The target is an aminotransferase class-III family protein from Mycobacterium.

Target sequence: MIEADGLIARAAEYGRYLRARLDELAAEFPGLVLDVRGRGLMCAFSLPTTTDRDELIRRLWQRRVIVLPSGSDSVRFRPALTVSRAEIDEAAEAVRHAVEDLA

Starting nanobody, numbered sequentially along the chain: QVQLQESGGGLVQAGGSLRLSCAASGSDRIPDMTGWYRQAPGKQRELLASINGPSLANYADSVKDRFTISRDNAKNTVYLQINSLKPEDTAVYYCNSILQVSEYRDEEYWGQGTQVTVSS

Structure prediction before any mutation:
């Protein structure tokens, strides 16, 4: 059984990694990936319209990345506490491809 | 406290159809996501379809031509219509709902499951 303190510290570290990968996407797609934010592993960002947001969710679903709607224009990630860096990299690449398709 | 109850499973011959129901109680909120999953013995639980908010439906490629997810807001119930069933669809089917309770905090609820058995 993994102790709660170890999982909390790991969540903070890997959350910072996920946040950094999303910040890179915001720099690459500044008109589409907006307002990157997060706490621990739960990171979020906004898109310009609800239509763009819904289409992103659909495209990510097709790439086996599940994100949830947040408010009118945002998506949020809910990775497991045991998520790996490789899984975070895969999710970030899925976001890149899905955002490219919106452009 | 949200509680989810699946129903509508059963034994059906290949080619048949079932309509699964996921009735929610304990909250009037529309979940951010309600998903239908299945798990066959010895396999990982597999997400088949989801409905985000009141009406945004998504499907796994393996089922998108045969399964339809829908929501009846008045009954607080999400349905999965499963058509053209094959023996490989045999599994326990679960529903799951996720509600955002604050910007960085969700609550997640699971039903107990309903068995679907498809005979050849």
């Amino acid at each position: 059984m993994i102790e709660a303190d170890g999982l909390i510290a790991r969540a903070a570290e890997y959350g910072r990694y996920l946040r950094a990968r999303l910040d890179e996407l915001a720099a690459e797609f500044p008109g589409l990936v907006l307002d990157v934010r997060g706490r621990g592993l739960m990171c979020a960002f906004s898109l310009p319209t609800t239509t763009d947001r819904d289409e992103l969710i659909r495209r990510l679903w097709q790439r086996r990345v599940i994100v949830l709607p947040s408010g009118s224009d945002s998506v949020r990630f809910r990775p497991a506490l045991t998520v790996s860096r490789a899984e975070i990299d895969e999710a970030a690449e899925a976001v890149r491809h899905a955002v490219e398709d919106l452009a | 406290q949200v509680q989810l109850q699946e129903s509508g499973g059963g034994l059906v011959q290949a080619g048949g159809s079932l309509r699964l129901s996921c009735a929610a109680s304990g909250s009037d909120r529309i979940p951010d996501m309600t998903g239908w999953y299945r798990q066959a013995p010895g396999k990982q639980r597999e997400l088949l379809a989801s409905i985000n908010g009141p009406s945004l439906a998504n499907y796994a490629d393996s089922v998108k031509d045969r399964f339809t997810i829908s929501r009846d807001n008045a009954k607080n119930t999400v349905y999965l219509q499963i058509n053209s069933l094959k023996p490989e669809d045999t599994a326990v089917y679960y529903c799951n709902s996720i509600l955002q309770v604050s910007e960085y905090r969700d609550e997640e609820y699971w039903g107990q499951g309903t068995q679907v058995t498809v005979s050849s």

All structures and binding effects described here come from computation, and none has been measured.

## Variant 1: N58I

Binder Asn58, in CDR2, rests against Trp61 on a target helix. With isoleucine in its place, affinity probably stays level with the starting design, which remains the best design so far. Ile58 reaches target Ile57 and Arg58 as well as Trp61, so a wider nonpolar contact is apparently not enough in itself.

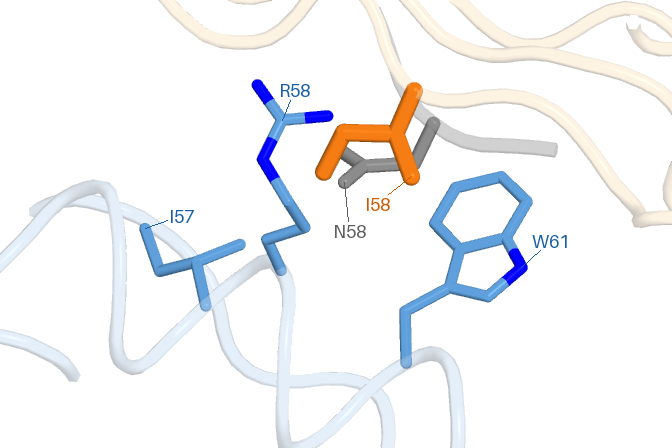
N58I beside target Ile57, Arg58 and Trp61, with the old side chain in gray, the new one in orange and target residues in blue. Each close-up shows one of several predicted models, with close polar atoms joined by dashes; some don't hold up in repeat predictions, and the text doesn't count them.

## Variant 2: D106Y

Binder Asp106, in CDR3, forms salt bridges with target Arg76 and Arg78. Replacing it with tyrosine is likely to be very detrimental to binding, and Asp106 stays. No reliable bound arrangement emerges, plausibly because a bulky neutral ring cannot stand in for a carboxylate between two positive charges.

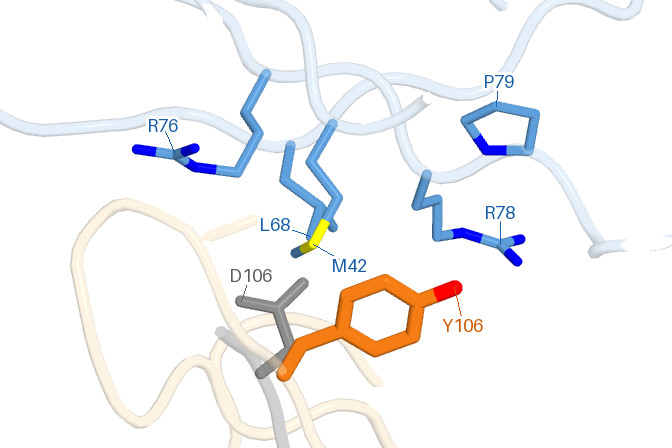
D106Y with target Met42, Leu68, Arg76, Arg78 and Pro79.

## Variant 3: I98P

Binder Ile98, in CDR3, lies against target Leu68 and Arg78. Carrying I98P, the binder is predicted to bind far worse than the best design so far, and the replacement is dropped. Its position on the target becomes uncertain. Proline restricts the backbone and lacks an amide hydrogen, so it may distort the base of CDR3.

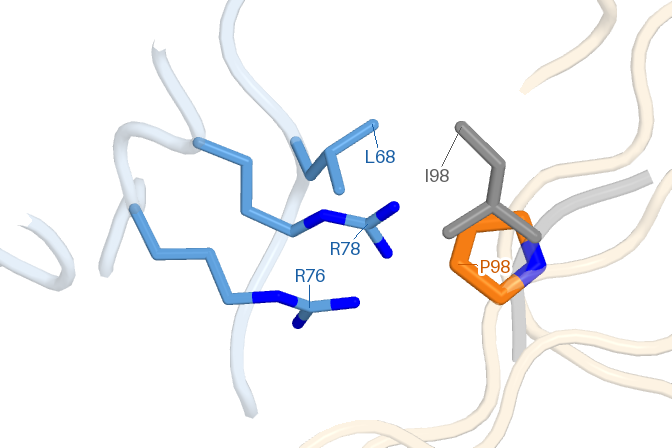
I98P with target Leu68, Arg76 and Arg78.

## Variant 4: A57D

Binder Ala57, in CDR2, has no stable contact with the target. Put simply, A57D is expected to leave the binder sticking about as tightly as before, and it is not kept. Asp57 hydrogen-bonds to target Arg58 through its own backbone. The new carboxylate finds no salt bridge, which may explain why little changes.

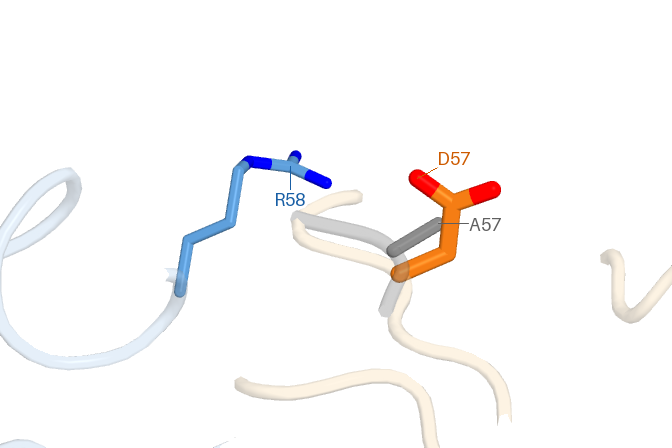
A57D near target Arg58.

## Variant 5: N52I

Binder Asn52, in CDR2, sits against target Pro69. Bearing N52I, the binder is predicted to bind with essentially unchanged strength, so Asn52 stays. Ile52 adds target Ile57 and Trp61 to the Pro69 contact. However, binder Met33 and Leu47 lose touch with target Ile66, and binder Ser50 loses its hydrogen bond to Trp61. The gains and losses may cancel.

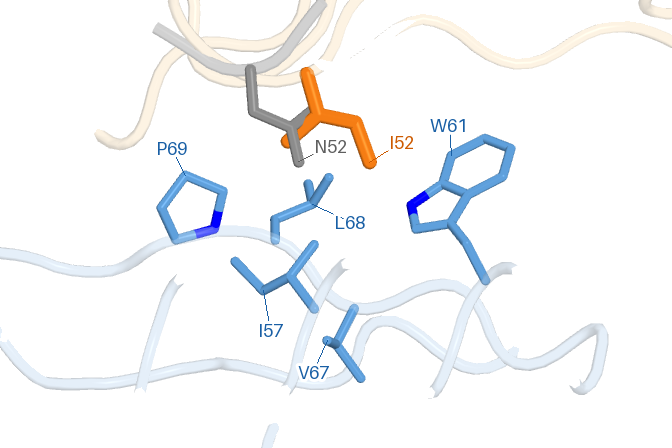
N52I among target Ile57, Trp61, Val67, Leu68 and Pro69.

## Variant 6: A57V

Valine now replaces binder Ala57, which makes no lasting contact with the target. Following A57V, the modelled complex is about equally stable, and alanine is retained. Val57 does not engage the target either. Since both an acidic and a nonpolar replacement make little difference, this side chain probably contributes little to the interface.

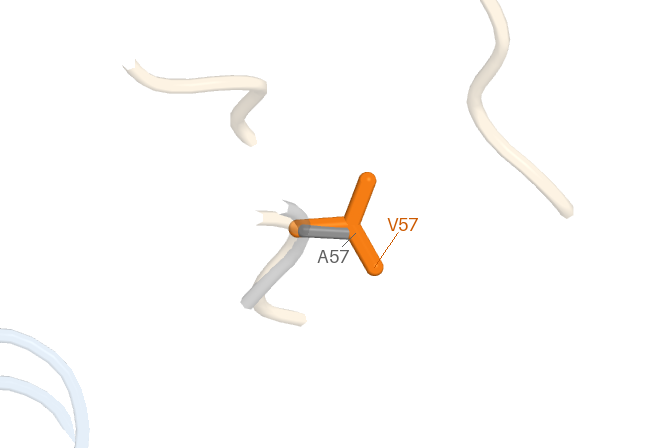
A57V, with no target residue close enough to be drawn.

## Variant 7: L56G

Binder Leu56, in CDR2, leans on Asp54 of the target helix, and glycine removes its side chain entirely. The variant's affinity probably stays level with the best design so far, which is unchanged. Gly56 makes no persistent contact. A leucine against a charged carboxylate is an indifferent match, so there may be little to lose.

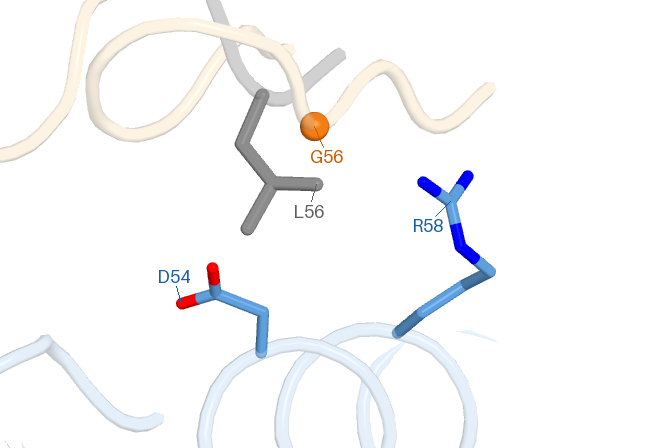
L56G near target Asp54 and Arg58.

## Variant 8: D106R

This replacement reverses the charge of binder Asp106, the partner of target Arg76 and Arg78. D106R is likely to be severely detrimental relative to the best design so far, and it is discarded. The binder has no dependable placement on the target. A long, positive side chain facing two arginines presumably turns attraction into repulsion.

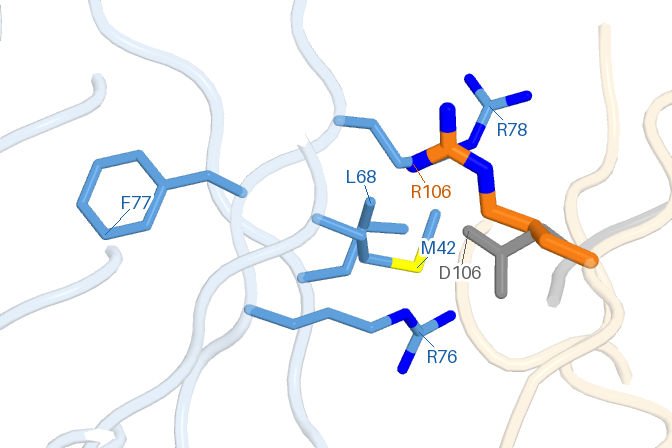
D106R laid onto the earlier design's pose, with target Met42, Leu68, Arg76, Phe77 and Arg78.

## Variant 9: E103S

Binder Glu103, in CDR3, forms a salt bridge with Arg37 on a target strand. Carrying E103S, the binder is predicted to bind worse, so glutamate stays. Ser103 no longer engages the target. Binder Tyr104 picks up target Met42, but the salt bridge from binder Asp32 to target Arg76 disappears, as does the hydrogen bond from binder Gln100 to target Ser70. Short, neutral serine probably cannot anchor this part of the loop.

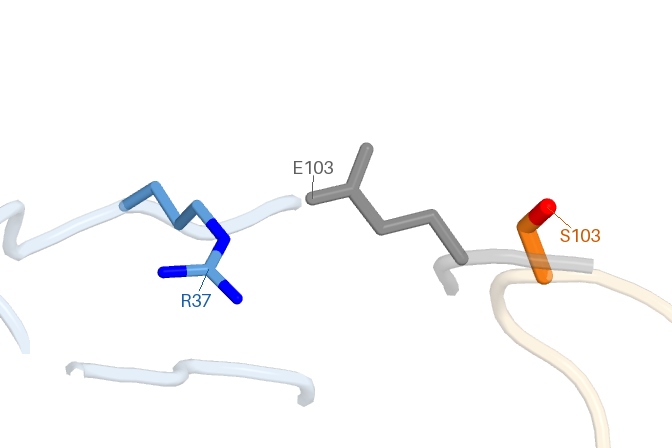
E103S beside target Arg37.

## Variant 10: N58L

Leucine replaces binder Asn58, whose partner is target Trp61. Put simply, N58L is expected to make the binder stick more tightly, and this variant becomes the best design so far.

Leu58 lies against target Arg58 and Trp61. Binder Ser50 trades its hydrogen bond to Trp61 for packing, and the backbone of binder Tyr59 gains a hydrogen bond to that tryptophan. Isoleucine is just as nonpolar yet brings no predicted gain, so shape probably matters. Leucine branches farther from the backbone and may fit the indole ring better.

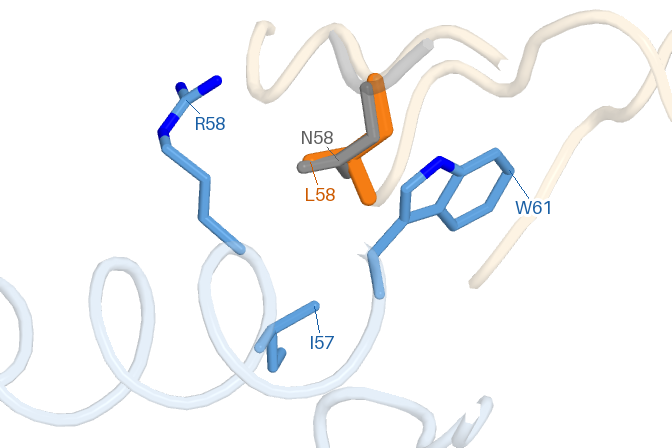
N58L with target Ile57, Arg58 and Trp61.

## Variant 11: D106T

Threonine takes the place of binder Asp106 and its salt bridges to target Arg76 and Arg78. Bearing D106T, the binder is predicted to bind less strongly than the best design so far, and the replacement is rejected. Thr106 touches and hydrogen-bonds to Arg78, but both salt bridges are gone, and binder Asp32 slips off target Pro69. A hydroxyl seems to compensate only partly for the missing charge.

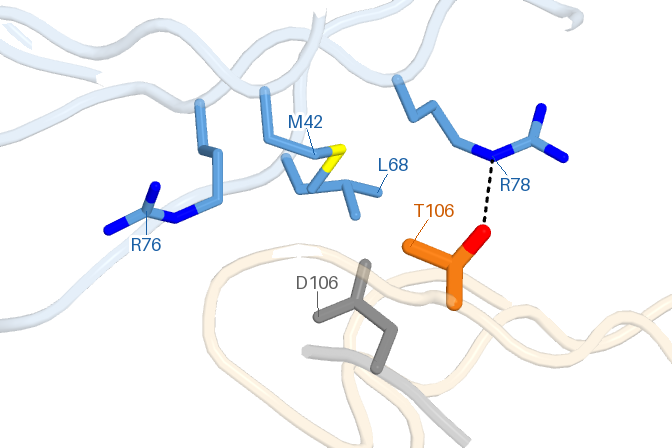
D106T with target Met42, Leu68, Arg76 and Arg78.

## Variant 12: L56E and Y104I

In the best design so far, binder Leu56 touches target Asp54 and Ile57, while binder Tyr104, in CDR3, covers target Gly38, Arg39 and Met42. Following both replacements, the modelled complex is far less stable, and neither is kept. No convincing bound structure is found. Glu56 might be repelled by Asp54, and Ile104 lacks a flat ring to lay on the strands, but the two effects cannot be separated.

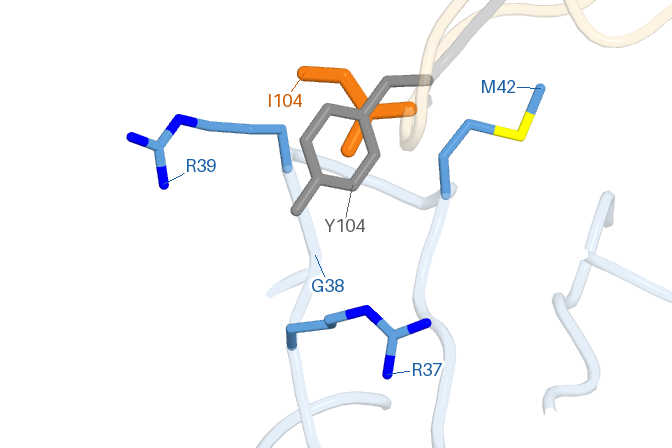
Y104I with target Arg37, Gly38, Arg39 and Met42.

## Variant 13: Y104W

Here only binder Tyr104 changes, offering a larger ring to target Gly38, Arg39 and Met42. The Y104W variant's affinity probably rises above the best design so far, and it takes over that role, carrying Leu58 with it.

Trp104 keeps those partners and extends to target Arg37, Cys43, Ala44 and Arg76. Binder Gln100 settles against target Ser70 and hydrogen-bonds to the backbone of target Gly71, while binder Glu103 nestles against Arg37. Binder Asp32 loses target Pro69 and Arg76, and binder Met33 loosens from target Leu68. The broad indole probably outweighs these losses by covering a surface that small residues such as glycine and alanine leave open.

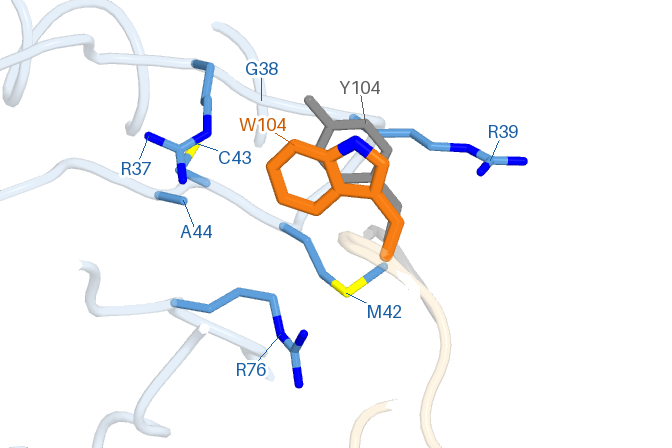
Y104W against target Arg37, Gly38, Arg39, Met42, Cys43, Ala44 and Arg76.

## Variant 14: D106A

Binder Asp106 still bridges target Arg76 and Arg78, and alanine removes its carboxylate. D106A is likely to be strongly detrimental to binding, so Asp106 remains. Ala106 only grazes Arg76. Binder Met33 and Ile98 regain target Leu68, while binder Gln100 loses its bond to target Gly71. Even a small residue is unfavorable here, which suggests that the negative charge matters more than avoiding bulk.

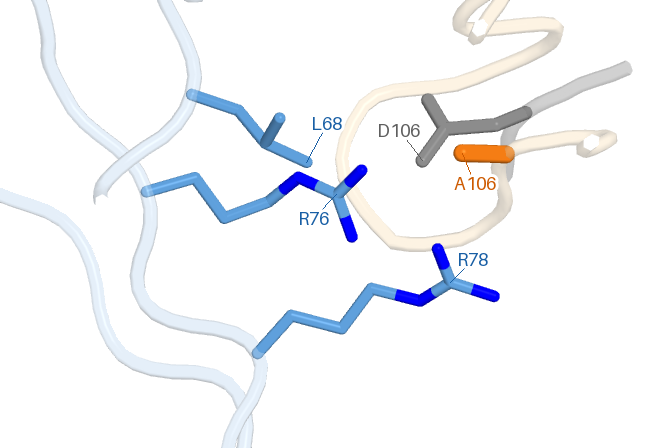
D106A with target Leu68, Arg76 and Arg78.

## Variant 15: D32P and S102A

Binder Asp32, in CDR1, now just brushes target Pro69, and binder Ser102, in CDR3, is in marginal contact with target Arg76. Carrying both replacements, the binder is predicted to bind worse, and the pair is dropped. Pro32 makes no sustained contact, Ala102 still skims Arg76, and binder Met33 gains Pro69. These small shifts do not explain the decline, and neither replacement can be singled out.

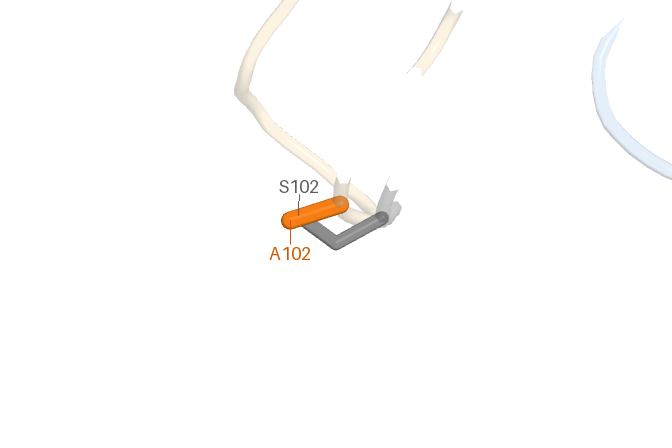
S102A, with no target residue close enough to be drawn.

## Variant 16: L58V

Binder Leu58 rests on target Arg58 and Trp61, and valine is one carbon smaller. Put simply, L58V is expected to make the binder stick much less tightly, so leucine stays. Val58 keeps Trp61 but loses Arg58. Elsewhere, binder Met33 and Ile98 gain target Leu68, and the bond from binder Gln100 to target Gly71 is lost. Valine branches next to the backbone like isoleucine but has less reach, so both length and branching probably count.

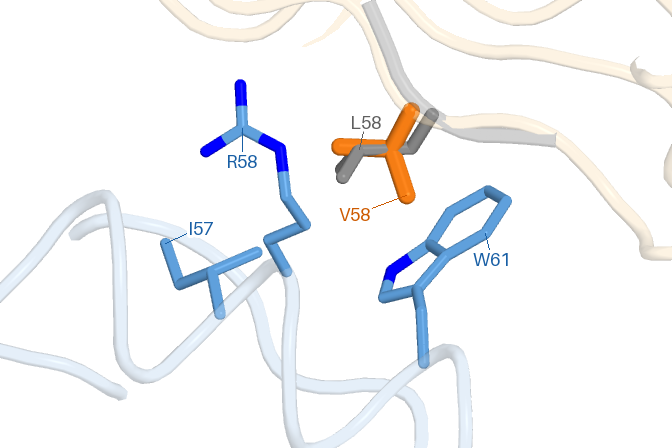
L58V with target Ile57, Arg58 and Trp61.

## Variant 17: M33F and Y59E

Binder Met33, in CDR1, only lightly touches target Trp61, Ile66 and Leu68, and binder Tyr59, in CDR2, now just grazes Trp61. Bearing both replacements, the binder is predicted to bind more strongly, and this variant becomes the best design so far.

Phe33 packs against Leu68, as does binder Ile98, and the backbone of Glu59 hydrogen-bonds to Trp61. Binder Gln100 loses its bond to target Gly71, and binder Glu103 loses its packing against target Arg37 but keeps the salt bridge. A rigid ring may suit Leu68 better than flexible methionine, although neither replacement is tested alone and the gain belongs to the pair.

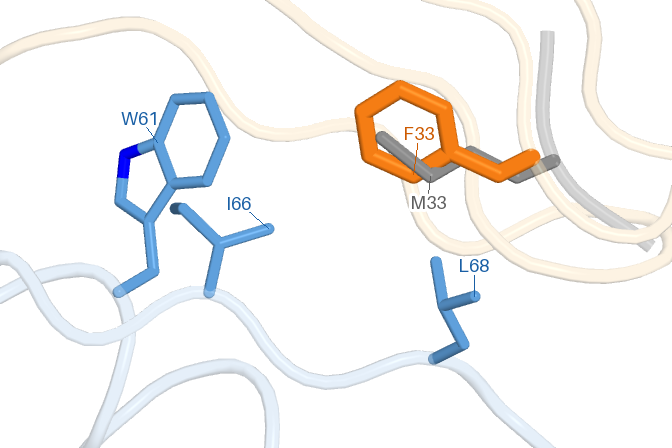
M33F with target Trp61, Ile66 and Leu68.

## What the target wants

The overall best design combines M33F, N58L, Y59E and Y104W. Its interface is modelled with confidence, and it is predicted to bind far better than the starting nanobody.

Final sequence: QVQLQESGGGLVQAGGSLRLSCAASGSDRIPDFTGWYRQAPGKQRELLASINGPSLALEADSVKDRFTISRDNAKNTVYLQINSLKPEDTAVYYCNSILQVSEWRDEEYWGQGTQVTVSS

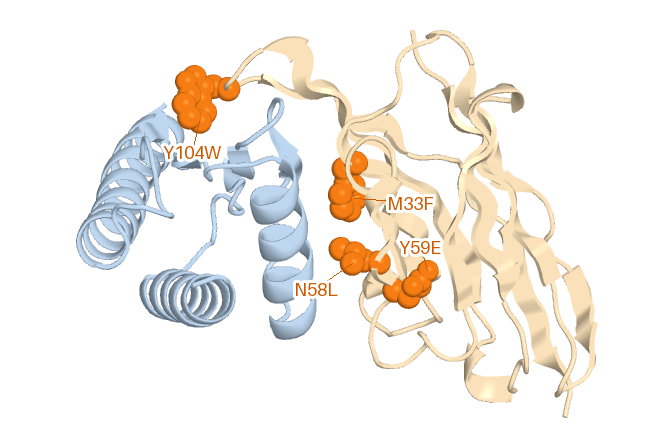
The whole final complex, with the target in pale blue, the binder in pale orange and side chains that differ from the start as orange spheres.

The predictions favor acidic CDR3 residues facing the target's arginines: Asp106 for Arg76 and Arg78, and Glu103 for Arg37. Binder Glu108 also pairs with Arg78, and binder Gln100 hydrogen-bonds to target Ser70, though neither is varied. At binder position 104, they favor a broad tryptophan ring over the strands around target Gly38 and Met42.

Against target Trp61 and Arg58, the computed preference at binder position 58 is specifically leucine. Binder Ile98 and Phe33 cover target Leu68, with Phe33 supported only in combination with Glu59. Binder position 57 appears tolerant, and position 56 can lose its side chain at little predicted cost.

The predictions argue against removing or reversing the charge at binder position 106, serine at 103, valine at 58 and proline at 98. They also disfavor L56E together with Y104I, and D32P together with S102A.